# Residue replacements in a minibinder against UPF0235 protein SmB9_25030

The target was the bacterial UPF0235 protein SmB9_25030.

Target sequence: MDTALAALVSTGDTLAVRVTPKARGGERIVVEDTPEGPRARVWVSAPPEDGKANAAVCRLVAKALGLPKSAVSVARGDTSREKLLHIAR

Starting binder sequence: NPFLRRLKRIVWRYFVRAAQRHGQARRQGASRRRVRRLAALAARLNTMLDIIERLERIYRALQ

In silico complex, binder last:
């Protein structure tokens, strides 16, 4: 379980992420502070089209939080790499 | 369209903040009135994002 990620979602049920699809350096999650608030950067090897990056992001975040894959969904994603996830627990 | 992209980025920031505050209020047991106000704000911002995305599709189709 990723302690920094778990702390970020501990008081709520959403997680703001910035996604880099087709990543070559391995899949990973990094929590960062931004002027707009904390968020997670997520690198996935999956391509962006056909929901593939979305599915990979949800899988990776669920794994990092020790939750079933079904607990994490995309609440709103635009066509850019910024997404809002919902965490059901 | 650079203007629509910039506008979408701004509205996205406010949407995410409203949605996060809504989820926090719900989980922390805030008043029903506060939870409803935050949900309504997030919903209005979500509608603005829908409109911007429609305009982007129209603009792209004209290319």
């Amino acid at each position: 379980m990723d302690t920094a990620l778990a702390a970020l979602v501990s008081t709520g049920d959403t997680l703001a992420v910035r996604v880099t699809p087709k990543a070559r350096g391995g899949e990973r999650i990094v929590v960062e502070d931004t002027p707009e608030g904390p968020r997670a950067r997520v690198w996935v090897s999956a391509p962006p089209e056909d929901g593939k990056a979305n599915a990979a992001v949800c899988r990776l975040v669920a794994k990092a939080l020790g939750l079933p894959k079904s607990a994490v969904s995309v609440a709103r994603g635009d066509t850019s790499r910024e997404k809002l996830l919902h965490i059901a627990r | 369209n650079p203007f629509l992209r910039r506008l979408k980025r701004i509205v996205w920031r406010y949407f995410v903040r409203a949605a996060q505050r809504h989820g926090q209020a719900r989980r922390q047991g805030a008043s029903r009135r506060r939870v409803r106000r935050l949900a309504a704000l997030a919903a209005r911002l979500n509608t603005m994002l829908d409109i911007i995305e429609r305009l982007e599709r129209i603009y792209r189709a004209l290319q």

All structures here were computed rather than measured, so every effect on binding should be read as a prediction.

## Variant 1: R27K+L49H

In the starting design, which served as the first reference, binder R27 in helix 1 lay against target G12 and hydrogen-bonded to its backbone, close to the like-charged target R89. Binder L49 in helix 2 rested against target R76.

The pair was predicted to be severely damaging, and no reliable bound arrangement emerged. Lysine may not reproduce arginine's hydrogen-bond geometry, and histidine is more polar than leucine, but either replacement could have been responsible.

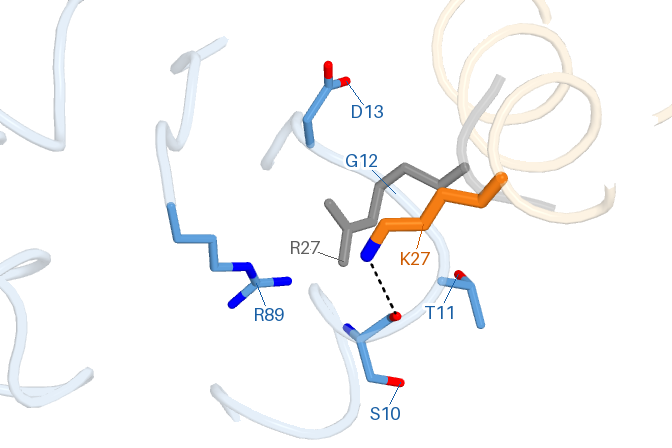
R27K is shown with the old side chain in gray, the new one in orange, and target S10, T11, G12, D13 and R89 in blue. Each close-up shows one of several predicted models, with close polar atoms joined by dashes; the description keeps to bonds found in a majority of the models.

## Variant 2: P2E

Binder P2, at the start of helix 1, had no lasting contact with the target. Glutamate was predicted to be tolerated, with no real gain, so the reference stayed. E2 found no partner either, which probably explains the neutral result.

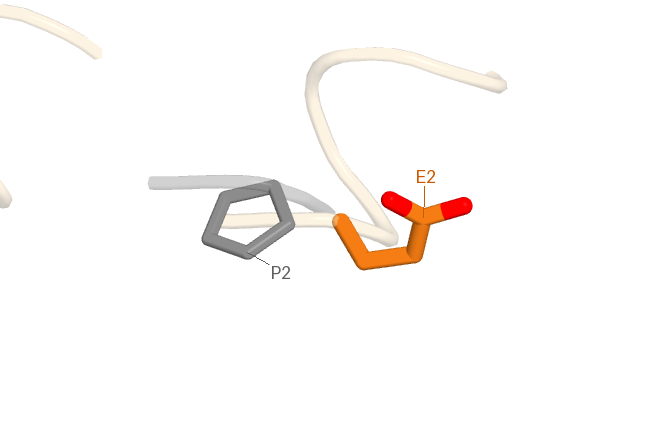
P2E is shown with no target residue near enough to draw.

## Variant 3: T47G

Binder T47 sat in helix 2 without consistently touching the target. Its replacement was predicted to be tolerated but neutral, and was not kept. G47 also stayed out of the interface. Glycine usually costs helix stability, but no penalty was apparent here.

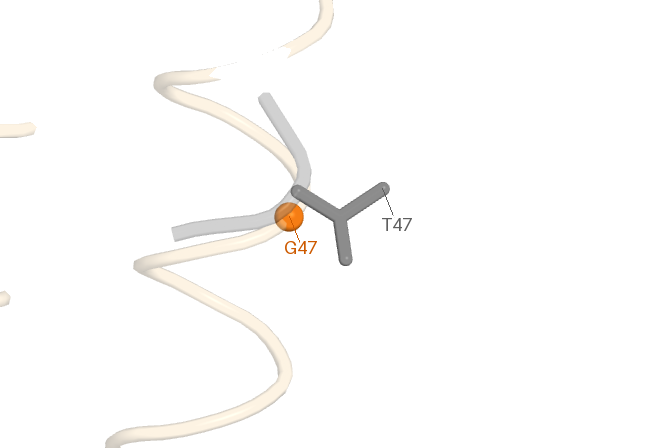
T47G is shown with no target residue in drawing range.

## Variant 4: G23D+L49Y

Binder G23 in helix 1 grazed the target loop of T11, G12 and D13, while binder L49 leaned on target R76. Together, the replacements were predicted to be highly damaging, and the binder could not be placed with confidence. Aspartate might have crowded the loop or repelled target D13, and tyrosine might have been too bulky beside target R76.

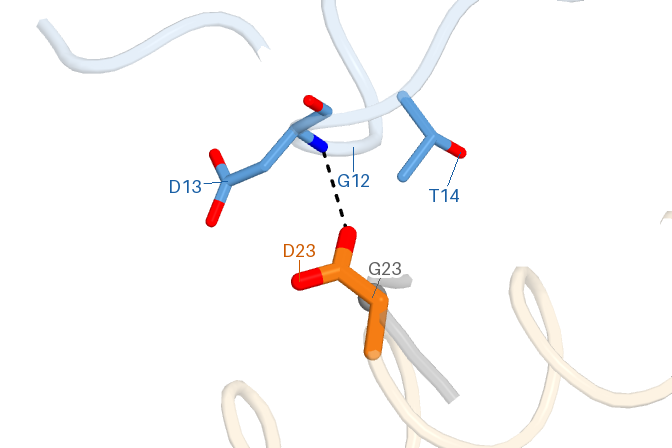
G23D is shown beside target G12, D13 and T14.

## Variant 5: W12Y

Binder W12 in helix 1 lay across target strand residues R76, E82 and K83 and hydrogen-bonded to E82. This replacement alone was predicted to be severely damaging, leaving no dependable model of the complex. Tyrosine is also aromatic and can donate a hydrogen bond, but it probably could not match both the indole's broad surface and the position of its donor.

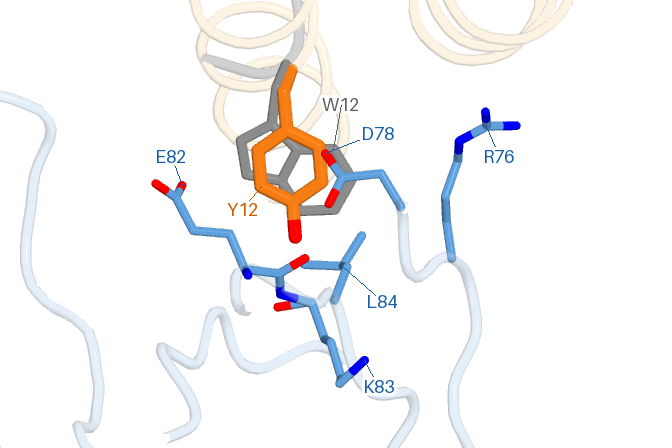
W12Y is overlaid on the reference pose, with target R76, D78, E82, K83 and L84.

## Variant 6: Q20L+L49Q

Binder Q20 in helix 1 lightly brushed target T14 and A16, and binder L49 contacted target R76. The combination was predicted to be very damaging, with no trustworthy binding geometry. A polar amide at position 49 may have given poorer support to the arginine's hydrocarbon stem, although Q20L could also have contributed.

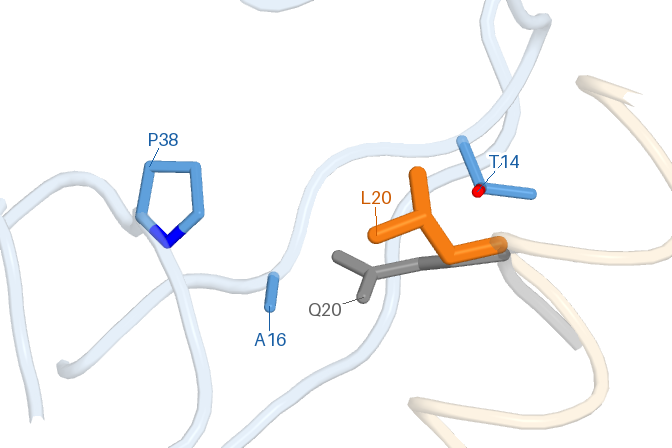
Q20L is overlaid on the reference pose, with target T14, A16 and P38.

## Variant 7: A42V+R54G

Binder A42 and R54, both in helix 2, made no persistent target contacts. Replacing them was predicted to be advantageous, and this variant became the reference, carrying both changes forward. Neither V42 nor G54 engaged the target steadily, so their contacts did not explain the gain, and neither could be credited alone.

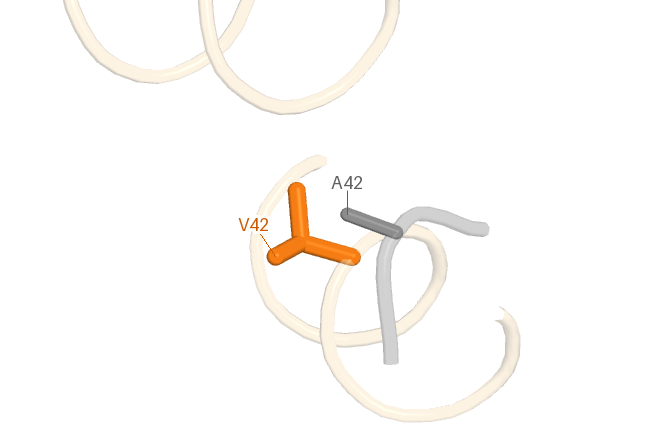
A42V is shown with no target residue close enough to include.

## Variant 8: Q20I+N46S

Binder Q20 skimmed target T14 and A16, while binder N46 in helix 2 both hydrogen-bonded to target R76 and packed against it. Relative to the new reference, the pair was predicted to be strongly damaging.

I20 made only glancing contact with target T14, A16 and P38. S46 kept the hydrogen bond but lost the packing, and binder Q24 no longer rested on target T11. The interface may therefore have loosened in two places at once.

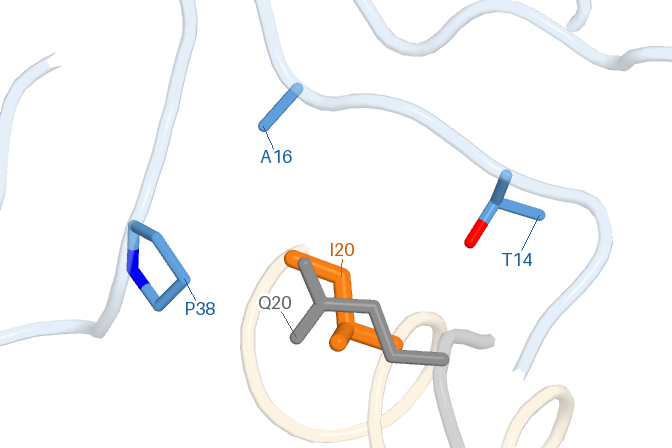
Q20I is shown near target T14, A16 and P38.

## Variant 9: Q28E

Binder Q28 in helix 1 had only marginal contact with target T11. Glutamate there was predicted to be damaging.

E28 had no stable target contact, and its neighbors suffered too. Binder Q24 lost its packing on target T11, while binder R27 lost its hydrogen bond to the target G12 backbone and its packing on target D13. The new negative charge may have drawn R27 away or been disfavored near the acidic D13.

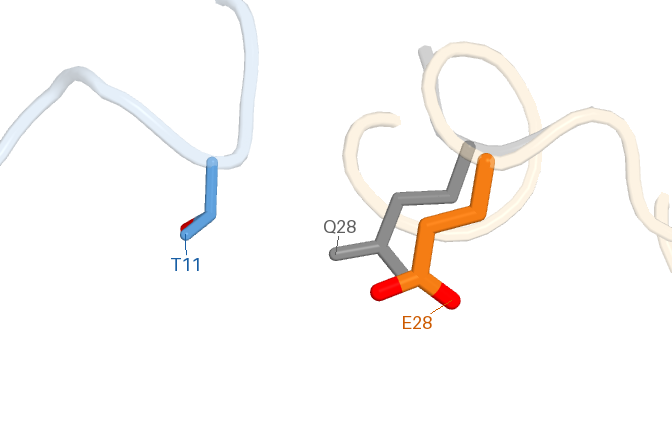
Q28E is shown with target T11.

## Variant 10: R27Q+L49Q

In this reference, binder R27 lay along target T11, G12 and D13 and hydrogen-bonded to the G12 backbone. Binder L49 still met target R76. The predicted effect was severely damaging, and no convincing complex formed in the model. Glutamine removed a positive charge near target R89, but any relief was probably outweighed by lost reach to the loop, poorer packing at position 49, or both.

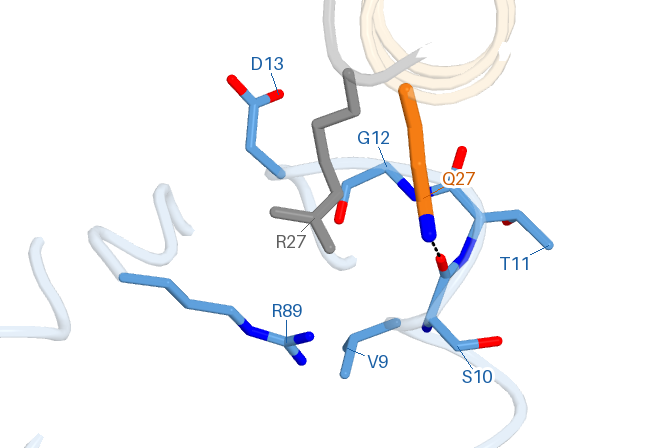
R27Q is shown with target V9, S10, T11, G12, D13 and R89.

## Variant 11: A19G+Q28R

In helix 1, binder A19 just reached target T14 and L84, and binder Q28 grazed target T11. These replacements were predicted to be highly damaging, leaving the binder's placement uncertain. Glycine may have weakened the helix in the middle of its binding face, or another arginine may have disturbed binder R26 and R27.

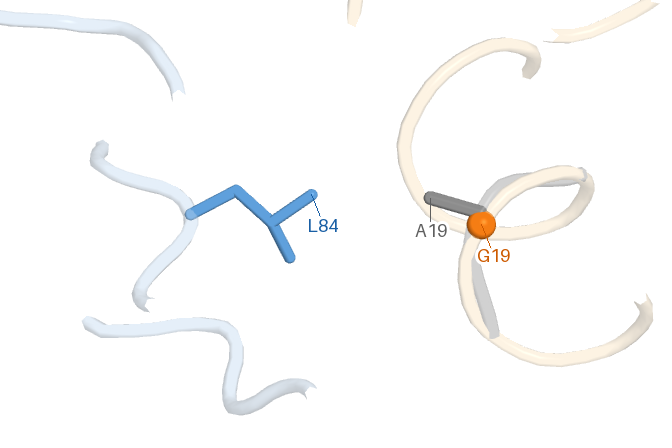
A19G is overlaid on the reference pose, with target L84.

## Variant 12: R27Y+L49A

Binder R27 held the target loop around G12, and binder L49 flanked target R76. This pairing was predicted to be very damaging and gave no reliable pose. Tyrosine's rigid ring probably could not follow the loop as arginine had, and alanine removed most of leucine's packing surface. Either loss might have sufficed.

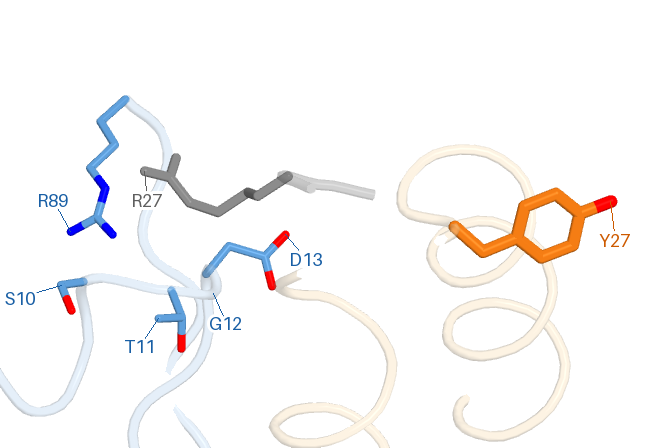
R27Y is overlaid on the reference pose, with target S10, T11, G12, D13 and R89.

## Variant 13: R27Y+L49I

Tyrosine again replaced binder R27 at the target G12 loop, while isoleucine replaced binder L49 beside target R76. The result was again predicted to be severely damaging, with no well-defined complex. Keeping a similarly sized hydrophobic residue at position 49 offered no rescue. That cast suspicion on R27Y, although isoleucine branches differently and may have carried its own cost.

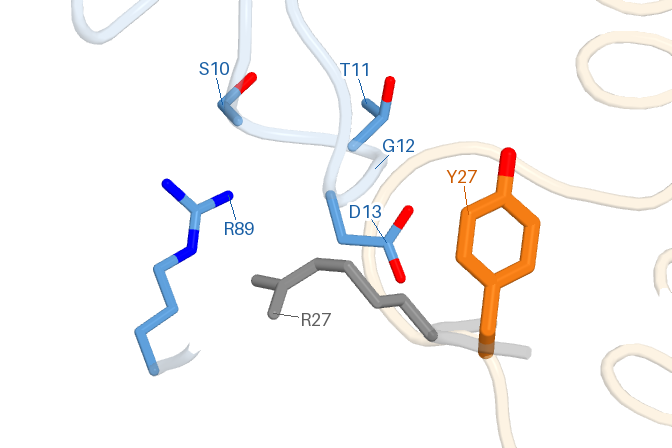
R27Y from this variant is overlaid on the reference pose, with target S10 through D13 and R89.

## Variant 14: N46S

Binder N46, which packed against and hydrogen-bonded to target R76, was now replaced alone. Serine was predicted to be damaging. It retained the hydrogen bond but not the packing, suggesting that asparagine's extra bulk mattered. The penalty was smaller than for Q20I+N46S, so Q20I had probably added harm there.

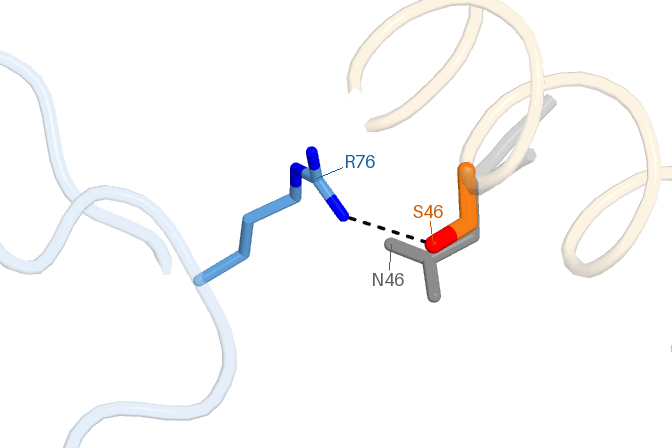
N46S is shown beside target R76.

## Variant 15: R13V

Binder R13 in helix 1 rested against target loop residue E36, although their salt bridge from the starting design was absent in the reference. Valine was predicted to be advantageous, and the variant became the reference.

V13 kept the packing against target E36. A compact side chain may have supplied that contact with less loss of flexibility, or eased charge crowding on an arginine-rich helix. The contacts alone did not settle the reason.

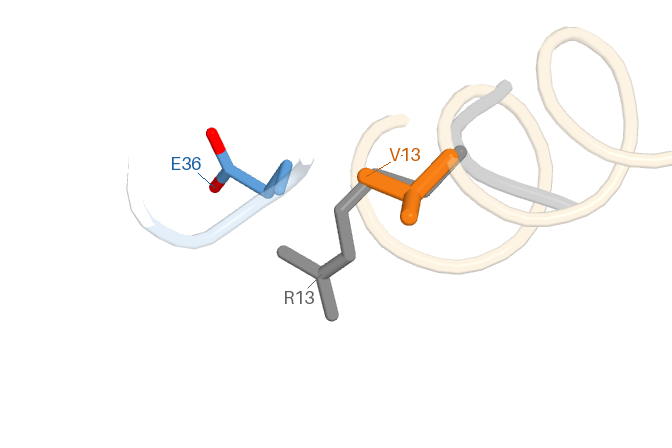
R13V is shown beside target E36.

## Variant 16: Q28E+L49Q

Binder Q28 made faint contact with target T11, and binder L49 sat against target R76. Changing both was predicted to be strongly damaging, and no credible bound position was found. Q28E alone had done less harm on the previous reference, which suggested an added cost from making position 49 polar.

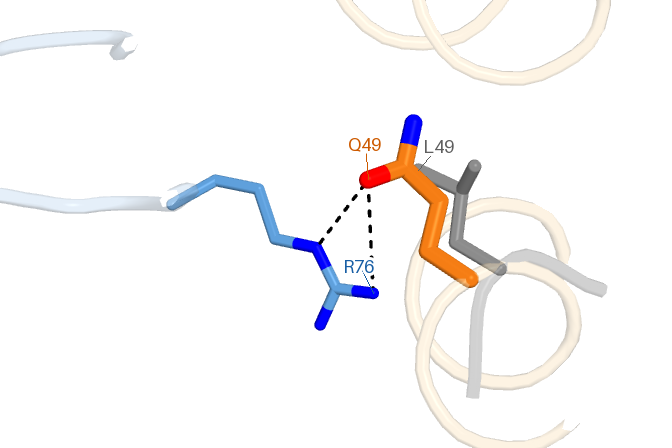
L49Q is shown beside target R76.

## The final design

The best design overall was variant 15, carrying R13V+A42V+R54G. Together, these replacements were predicted to be highly advantageous over the start, and the interface was modeled with confidence. It included a salt bridge from binder R9 to target E36 and a hydrogen bond from binder Q24 to target T11, neither seen in the starting design.

Final binder sequence: NPFLRRLKRIVWVYFVRAAQRHGQARRQGASRRRVRRLAALVARLNTMLDIIEGLERIYRALQ

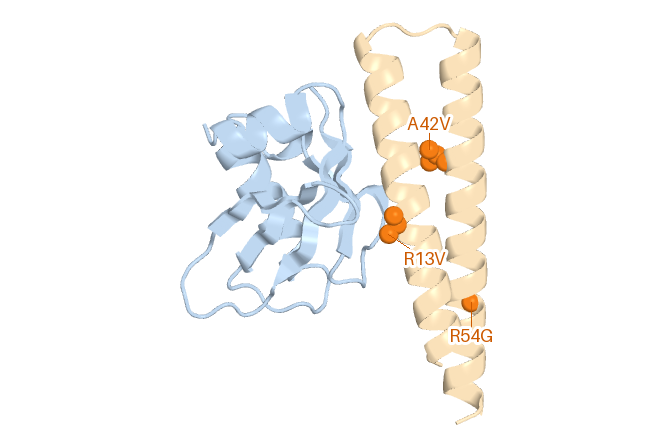
The final complex is shown with the target in pale blue, the binder in pale orange, and side chains that differ from the start as orange spheres.

## What this target wants from a binder

The predictions favored a binder that surrounded target R76. Binder W12, F15 and L49 supplied aromatic and aliphatic packing, N46 added both packing and a hydrogen bond, and acidic D50 and E53 formed salt bridges. Binder W12 also reached target E82 and K83, while hydrophobic binder F15 and V16 covered target L84.

At the target T11–D13 loop, the favored chemistry was polar and basic. Binder Q24 hydrogen-bonded to target T11, binder R26 paired with target D13, and binder R27 bound the target G12 backbone. Beside target E36, valine was preferred to arginine at binder position 13, with binder R9 providing the charge partner.

The predictions argued directly against W12Y, N46S and Q28E in the binder. Every variant that changed binder A19, Q20, G23, R27 or L49 also fared much worse, although these were only changed in pairs, so their individual importance remained uncertain. The safer places to vary were binder positions without steady target contact, such as 2, 42, 47 and 54.